The target is azurin, a bacterial copper protein that carries electrons: ACDVSIEGNDSMQFNTKSIVVDKTCKEFTINLKHTGKLPKAAMGHNVVVSKKSDESAVATDGMKAGLNNDYVKAGDERVIAHTSVIGGGETDSVTFDVSKLKEGEDYAFFCSFPGHWSIMKGTIELGS

The starting design is a 64-residue helical minibinder: DEKLIEAVLKDFESQLEALLEIDDKEAFKVYKETIEEMMKYAKKYKKYEKKFKKLLKKYKKKLN

This is the structural model for those sequences.
């Protein structure tokens, strides 16, 4: 399949550390569900995809962009894809072109909500 | 559980160290406000309020 479902909860955890994107996919969809009950201002989650080397800078710039911008800097070219920030009981999805993932590069997915990105993160890579 | 919260506290300390290295007071303010909002609504983090506040105060002083 050319999609994955990811859960984020009130304990600041994603339910996975790894996303594998099938090389035969033209587009890939990440489906995020917030399984908790807390409001997005207190325990919001998104999924942001970037090069692993850009993760810290993307997250830091996202903090300054604020919740109204889903904690992602407007027009940030380092961001391959991102969902909106959602709160408990909510869902959101994002679809991106698989060609944006280059062989030989390390990619990450993470939550850019302030304080979350070092715990709520993992790898995203092309499969064989 | 108590091990999970202690891990969160250690991770927050690591993130605050990173903010200190770049001397980004604006990012620190946002970080502080979101932690405070979490503690306001999440009872399991609220019982560690003193530890979180002590950590935030420590790093605020270092940003001078």
């Amino acid at each position: 399949a050319c999609d994955v479902s990811i859960e984020g909860n009130d304990s600041m955890q994603f339910n996975t550390k790894s996303i594998v994107v099938d090389k035969t996919c033209k587009e890939f969809t990440i489906n995020l569900k917030h399984t908790g009950k807390l409001p997005k201002a207190a325990m919001g989650h998104n999924v942001v995809v970037s090069k692993k080397s850009d993760e810290s800078a993307v997250a830091t710039d996202g903090m300054k962009a604020g919740l109204n911008n889903d904690y992602v800097k407007a027009g940030d070219e380092r961001v391959i894809a991102h969902t909106s920030v959602i709160g408990g009981g909510e869902t959101d999805s994002v679809t991106f072109d698989v060609s944006k993932l280059k062989e030989g590069e390390d990619y990450a997915f993470f939550c850019s909500f302030p304080g979350h990105w070092s715990i709520m993160k993992g790898t995203i890579e092309l499969g064989s | 559980d108590e091990k999970l919260i202690e891990a969160v506290l250690k991770d927050f300390e690591s993130q605050l160290e990173a903010l200190l290295e770049i001397d980004d007071k604006e990012a620190f303010k946002v970080y502080k406000e979101t932690i405070e909002e979490m503690m306001k609504y999440a009872k399991k983090y609220k019982k560690y309020e003193k530890k979180f506040k002590k950590l935030l105060k420590k790093y605020k002083k270092k940003l001078n």

The site on azurin is mostly loops, including Asp10 to Gln13, Leu38, Pro39, Met43 and Phe113 to Ile119, with helices contributing Ala41, Ala42, Thr60, Met63 and Lys64. The starting binder has no reliable placement on the target. All structures and outcomes here are a model's predictions, plausible but untested by experiment.

Q: In round 1, what comes of p.Leu19Trp in binder helix 1 and p.Val30Phe in helix 2?

A: The pair is predicted to diminish binding. Both swaps add aromatic bulk, but neither design has a dependable bound position, so contacts cannot explain the loss.

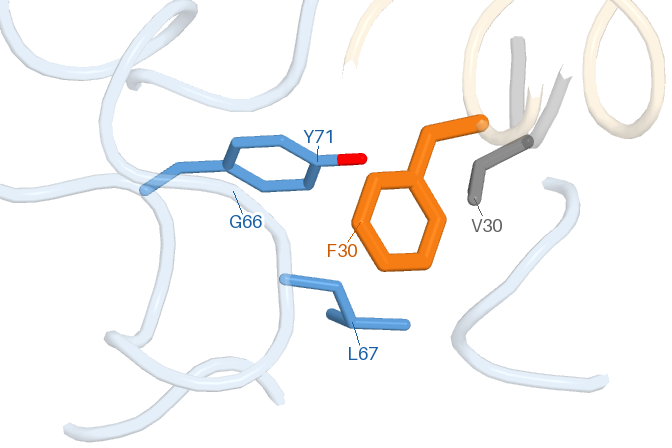
Binder swap p.Val30Phe with target Gly66, Leu67 and Tyr71, the old binder overlaid on the new pose; close-ups show old side chains gray, new ones orange and target residues blue. Each close-up shows one of several predicted models, with close polar atoms joined by dashes; the description keeps to bonds found in a majority of the models.

Q: How does round 2 fare, with p.Asp24Glu in a loop and p.Glu37Trp in helix 2?

A: This variant is predicted to bind worse than the start. One acidic side chain lengthens and another becomes aromatic, but docking remains too uncertain to suggest a cause.

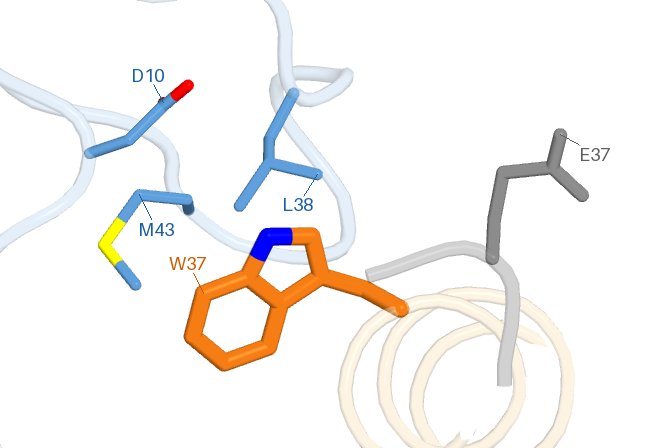
Swap p.Glu37Trp with target Asp10, Leu38 and Met43, the binders overlaid.

Q: What about round 3, p.Tyr31Thr in helix 2 with p.Lys44His in helix 3?

A: The modelled interaction gets weaker. The binder gives up a phenol ring and a long, positive side chain, again with no trustworthy contacts to interpret.

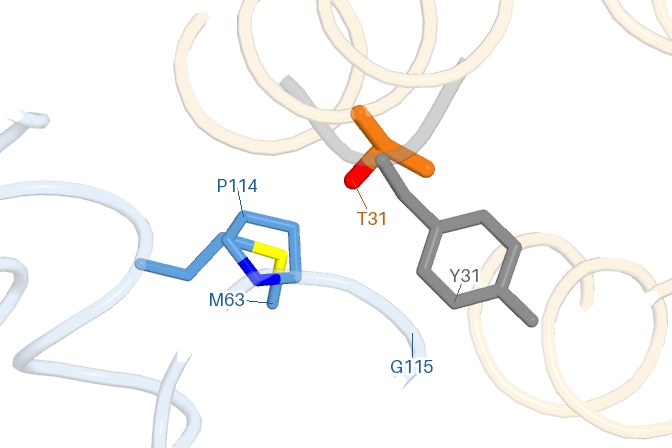
Swap p.Tyr31Thr with target Met63, Pro114 and Gly115.

Q: Round 4 tries p.Val30Leu alone in helix 2. What follows?

A: The swap is predicted to be damaging. Leucine generally suits helices, but the binder's placement stays unresolved and the loss unexplained. The start remains the best design so far.

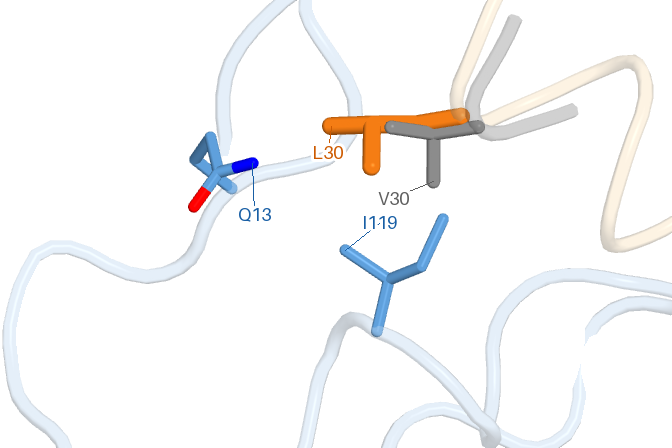
Swap p.Val30Leu with target Gln13 and Ile119, the binders overlaid.

Q: What comes of round 5, p.Gln15Glu in helix 1 with p.Tyr41His in helix 2?

A: The pair is predicted to boost binding greatly, and both swaps are carried forward. A defined interface appears. Binder Glu15 lies against target Gly115, Trp117 and Ser118, hydrogen bonding to their backbone and to the Ser118 side chain. Binder His41 rests on target Pro39 and Ala42. A carboxylate readily accepts hydrogen bonds from backbone amides and hydroxyls, which may anchor helix 1, although this round cannot divide the credit between the swaps.

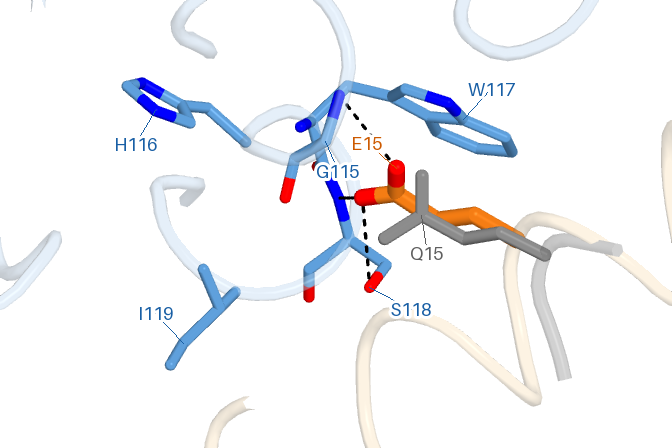
Swap p.Gln15Glu with target Gly115 through Ile119.

Q: How does p.Val8Ile in helix 1 fare in round 6?

A: It is predicted to be advantageous, and joins Glu15 and His41 in the best design so far. Like valine, isoleucine touches target Met12, and binder Met38 now reaches that residue too. The extra carbon probably makes the hydrophobic fit snugger.

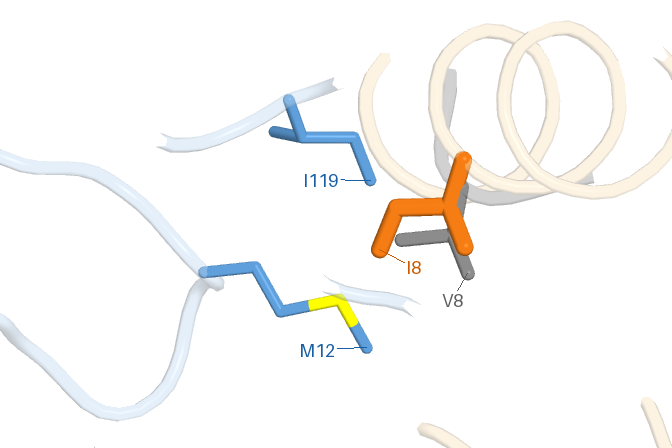
Swap p.Val8Ile with target Met12 and Ile119.

Q: Round 7 places p.Ala18Arg in helix 1. What happens?

A: It is predicted to destabilize the complex severely and is dropped. Alanine has no lasting target contact, whereas arginine hydrogen bonds to target Thr60. However, binder Glu15 loses its bonds to the backbone of target Trp117 and Ser118, apparently a poor trade.

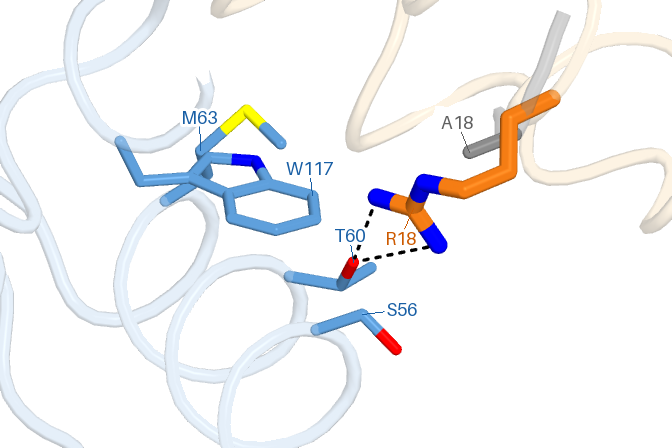
Swap p.Ala18Arg with target Ser56, Thr60, Met63 and Trp117.

Q: What do p.Glu15Tyr in helix 1 and p.Tyr31Gln in helix 2 do in round 8?

A: The modelled interaction gets much weaker, and neither is kept. Beforehand, binder Glu15 bonds to the target's Ser118 loop and binder Tyr31 leans on target Met63 and Gly115. Afterwards, the binder cannot be placed reliably. Losing either the carboxylate or the ring could be responsible.

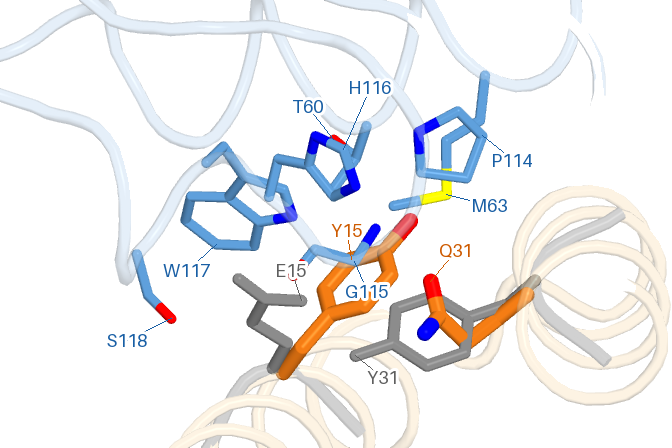
Swaps p.Glu15Tyr and p.Tyr31Gln, overlaid on the earlier pose, with target Met63 and Pro114 through Ser118.

Q: And round 9, p.Glu15Ser in helix 1 with p.Glu37Asp in helix 2?

A: The variant is predicted to bind far worse and is set aside. Its docking becomes uncertain. Serine may be too short to reproduce binder Glu15's hydrogen bonds, and aspartate may miss target Ala41 and Ala42, which binder Glu37 touches.

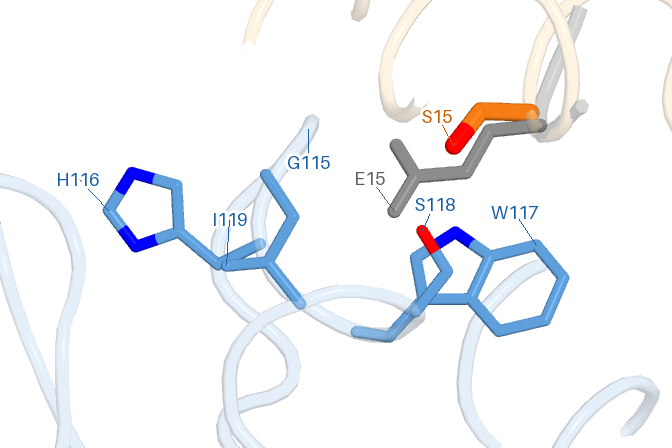
Swap p.Glu15Ser, overlaid on the earlier pose, with target Gly115 through Ile119.

Q: Round 10 combines p.Thr34Ser in helix 2 and p.Tyr45Thr in helix 3. With what result?

A: The pair is predicted to be highly damaging and is discarded. Binder Thr34 normally sits against target Phe113 and Pro114, while binder Tyr45 touches target Met43 and hydrogen bonds to the target's Asp10 backbone. The smaller replacements leave no clear binding mode, perhaps because they lack the reach.

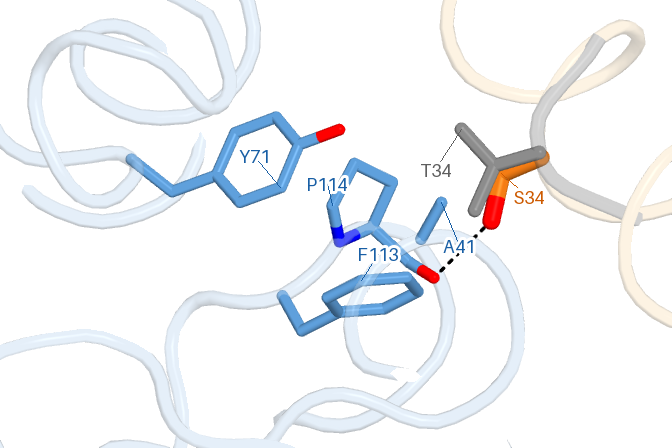
Swap p.Thr34Ser with target Ala41, Tyr71, Phe113 and Pro114.

Q: What follows from p.Phe12Tyr in helix 1 and p.Met38Tyr in helix 2 in round 11?

A: They are predicted to diminish binding sharply and are not kept. Both positions lose contact with target Met12. Binder Tyr12 gains a hydrogen bond to the target's Pro114 backbone and binder Tyr38 meets target Leu38, but binder Glu15 loses its hold on target Trp117. The new contacts seem not to repay these losses.

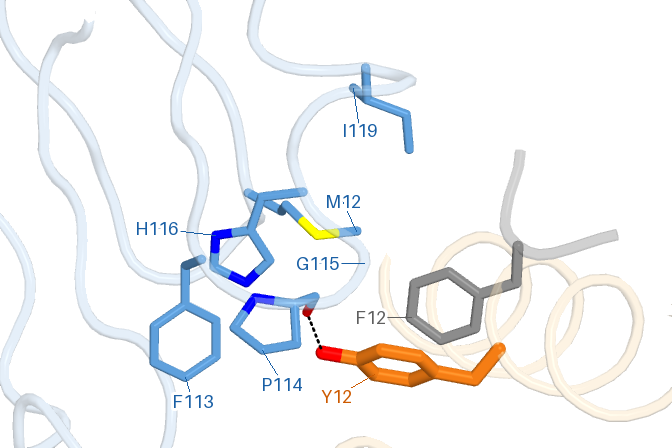
Swap p.Phe12Tyr with target Met12, Pro114 and Gly115.

Q: How does round 12 go, with p.Tyr45Arg alone in helix 3?

A: The swap is predicted to destabilize the complex greatly, so tyrosine stays. Its contacts with target Asp10 and Met43 give way to an uncertain placement. Arginine can also donate hydrogen bonds, which suggests that tyrosine's rigid ring and well-positioned hydroxyl matter here.

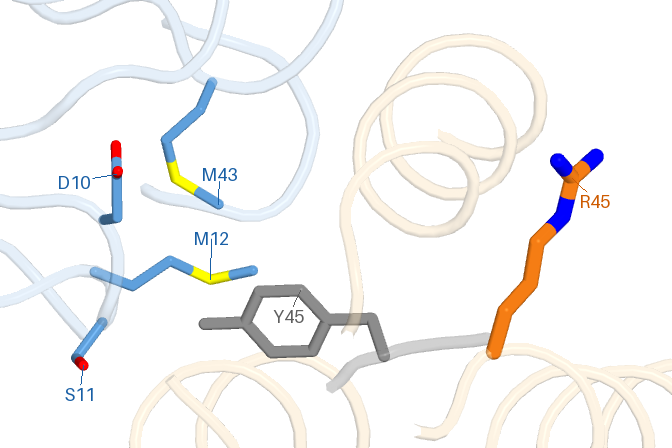
Swap p.Tyr45Arg, overlaid on the earlier pose, with target Asp10, Ser11, Met12 and Met43.

Q: What about round 13, p.Leu4Val in helix 1 with p.Met38Tyr in helix 2?

A: This variant is predicted to bind much worse and is dropped. Binder Leu4 ordinarily touches target Ser11, and binder Met38 spans target Met12 and Met43. No dependable arrangement survives the swaps. A stiff ring may fit poorly between the methionines, though shortening position 4 could also contribute.

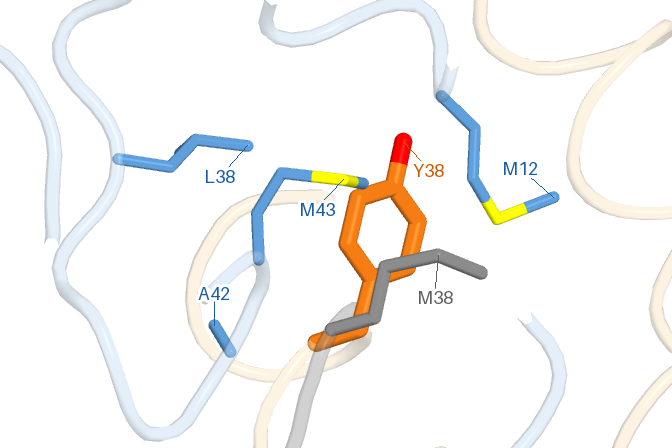
Swap p.Met38Tyr with target Met12, Leu38, Ala42 and Met43.

Q: Round 14 brings p.Ile8Gly in helix 1 and p.Asp24Leu in a loop. What happens?

A: The modelled interaction gets far weaker, and both are rejected. Glycine only grazes target Met12, which binder Met38 also loses, and it may loosen the helix. Leucine cannot keep aspartate's salt bridge to target Lys64, and binder Glu26 leaves that lysine too. Either swap could account for the decline.

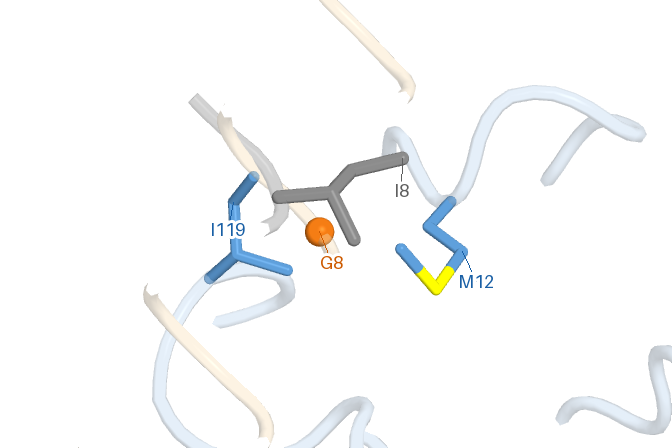
Swap p.Ile8Gly with target Met12 and Ile119.

Q: What do p.Tyr31Leu and p.Met38Tyr, both in helix 2, do in round 15?

A: They are predicted to be very damaging and are not adopted. Binder position 31 trades target Met63 and Gly115 for Pro114, and position 38 trades target Met12 for Leu38. Binder Asp11 gains a hydrogen bond to target Ser118, but binder Glu15 loses its backbone bonds, suggesting a poorer fit along that loop.

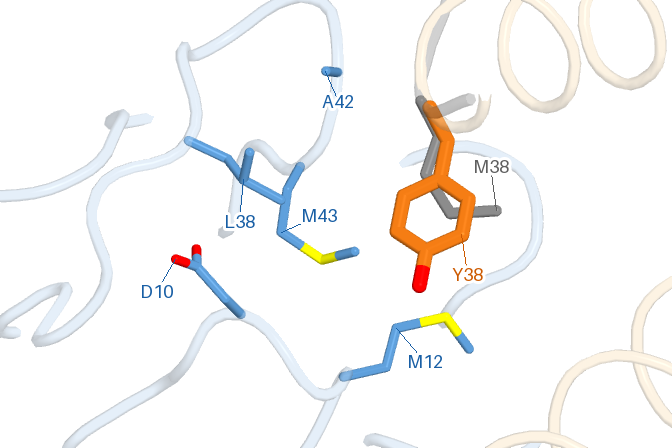
Swap p.Met38Tyr with target Asp10, Met12, Leu38 and Met43.

Q: And round 16, p.Asp11Val in helix 1 with p.Tyr31Leu in helix 2?

A: The pair is predicted to diminish binding, so it is left out. Binder Val11 keeps aspartate's contact with target Ile119, while binder Leu31 again shifts to target Pro114 and binder Glu15 loses its bond to the target's Trp117 backbone. The loss is smaller than in round 15, hinting that p.Met38Tyr is the costlier partner for p.Tyr31Leu.

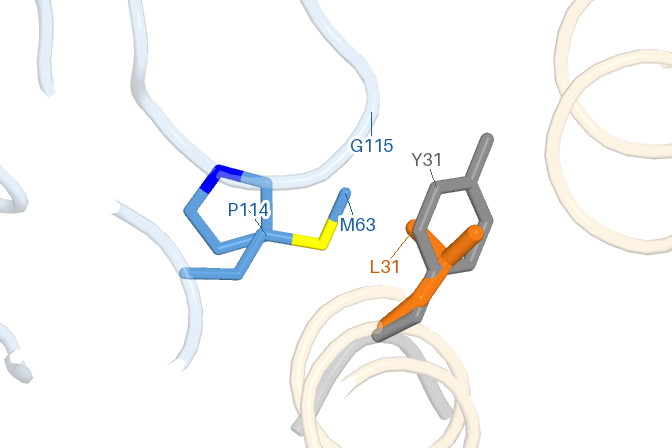
Swap p.Tyr31Leu with target Met63, Pro114 and Gly115.

Q: How does round 17 fare, with p.Glu15Met in helix 1 and p.Ala27Trp in helix 2?

A: The variant is predicted to bind far worse and is discarded. Binder Met15 still lies along target Gly115, Trp117 and Ser118, but without glutamate's hydrogen bonds. Binder Trp27 touches target Met63, as alanine does. The missing bonds are a plausible cause, though tryptophan's bulk may share the blame.

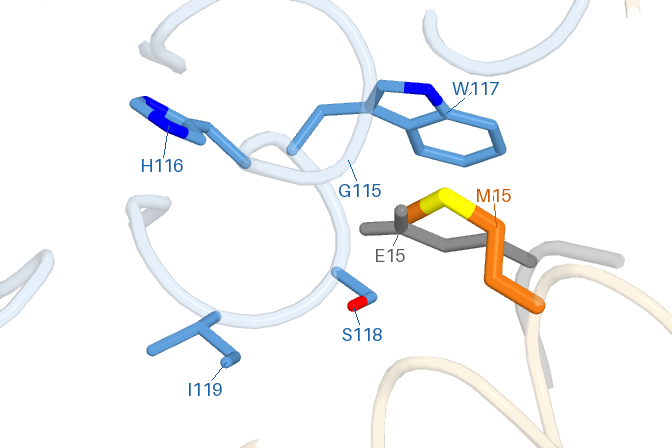
Swap p.Glu15Met with target Gly115 through Ile119.

Q: Round 18 pairs p.Ile22Lys in helix 1 with p.Thr34Val in helix 2. What results?

A: The modelled interaction gets much weaker, and neither swap is kept. Local contacts explain little: binder position 22 still only brushes target Thr60, and position 34 still meets target Phe113 and Pro114. Elsewhere, binder Phe12 leaves target Met12 and binder Glu15 loses its backbone bonds, so the harm may be indirect.

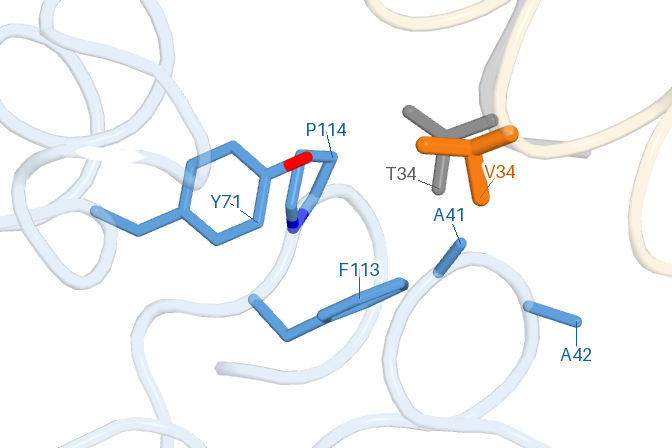
Swap p.Thr34Val with target Tyr71, Phe113 and Pro114.

The best design overall comes from round 6, carries p.Val8Ile, p.Gln15Glu and p.Tyr41His, and is predicted to bind far better than the start: DEKLIEAILKDFESELEALLEIDDKEAFKVYKETIEEMMKHAKKYKKYEKKFKKLLKKYKKKLN

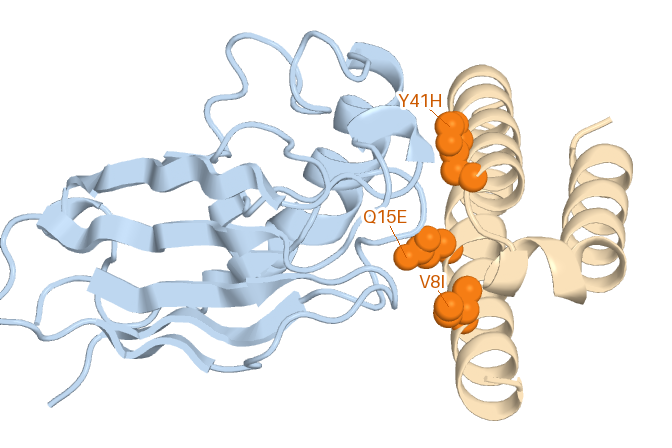
The whole final complex, with azurin pale blue, the binder pale orange and side chains that differ from the start as orange spheres.

On azurin, the predictions favor hydrophobic packing flanked by well-placed hydrogen bonds. Nonpolar Ile8, Phe12 and Met38 of the binder gather around target Met12. Binder Glu15 offers a carboxylate to the target loop at Trp117 and Ser118, while binder Tyr45 supplies a ring for target Met43 and a hydrogen bond to the target's Asp10 backbone. Single swaps support Ile8 and Tyr45. The other preferences rest on paired swaps, including binder His41 by target Pro39, binder Tyr31 on target Met63, binder Thr34 on target Phe113 and acidic binder Asp24 beside target Lys64.

The predictions disfavor arginine at binder positions 18 and 45, and every tested combination that removes Glu15, replaces Tyr31 or Thr34, or puts tyrosine at 38. They also argue against gaining new contacts at the expense of the packing on target Met12 or binder Glu15's hydrogen bonds to the target backbone.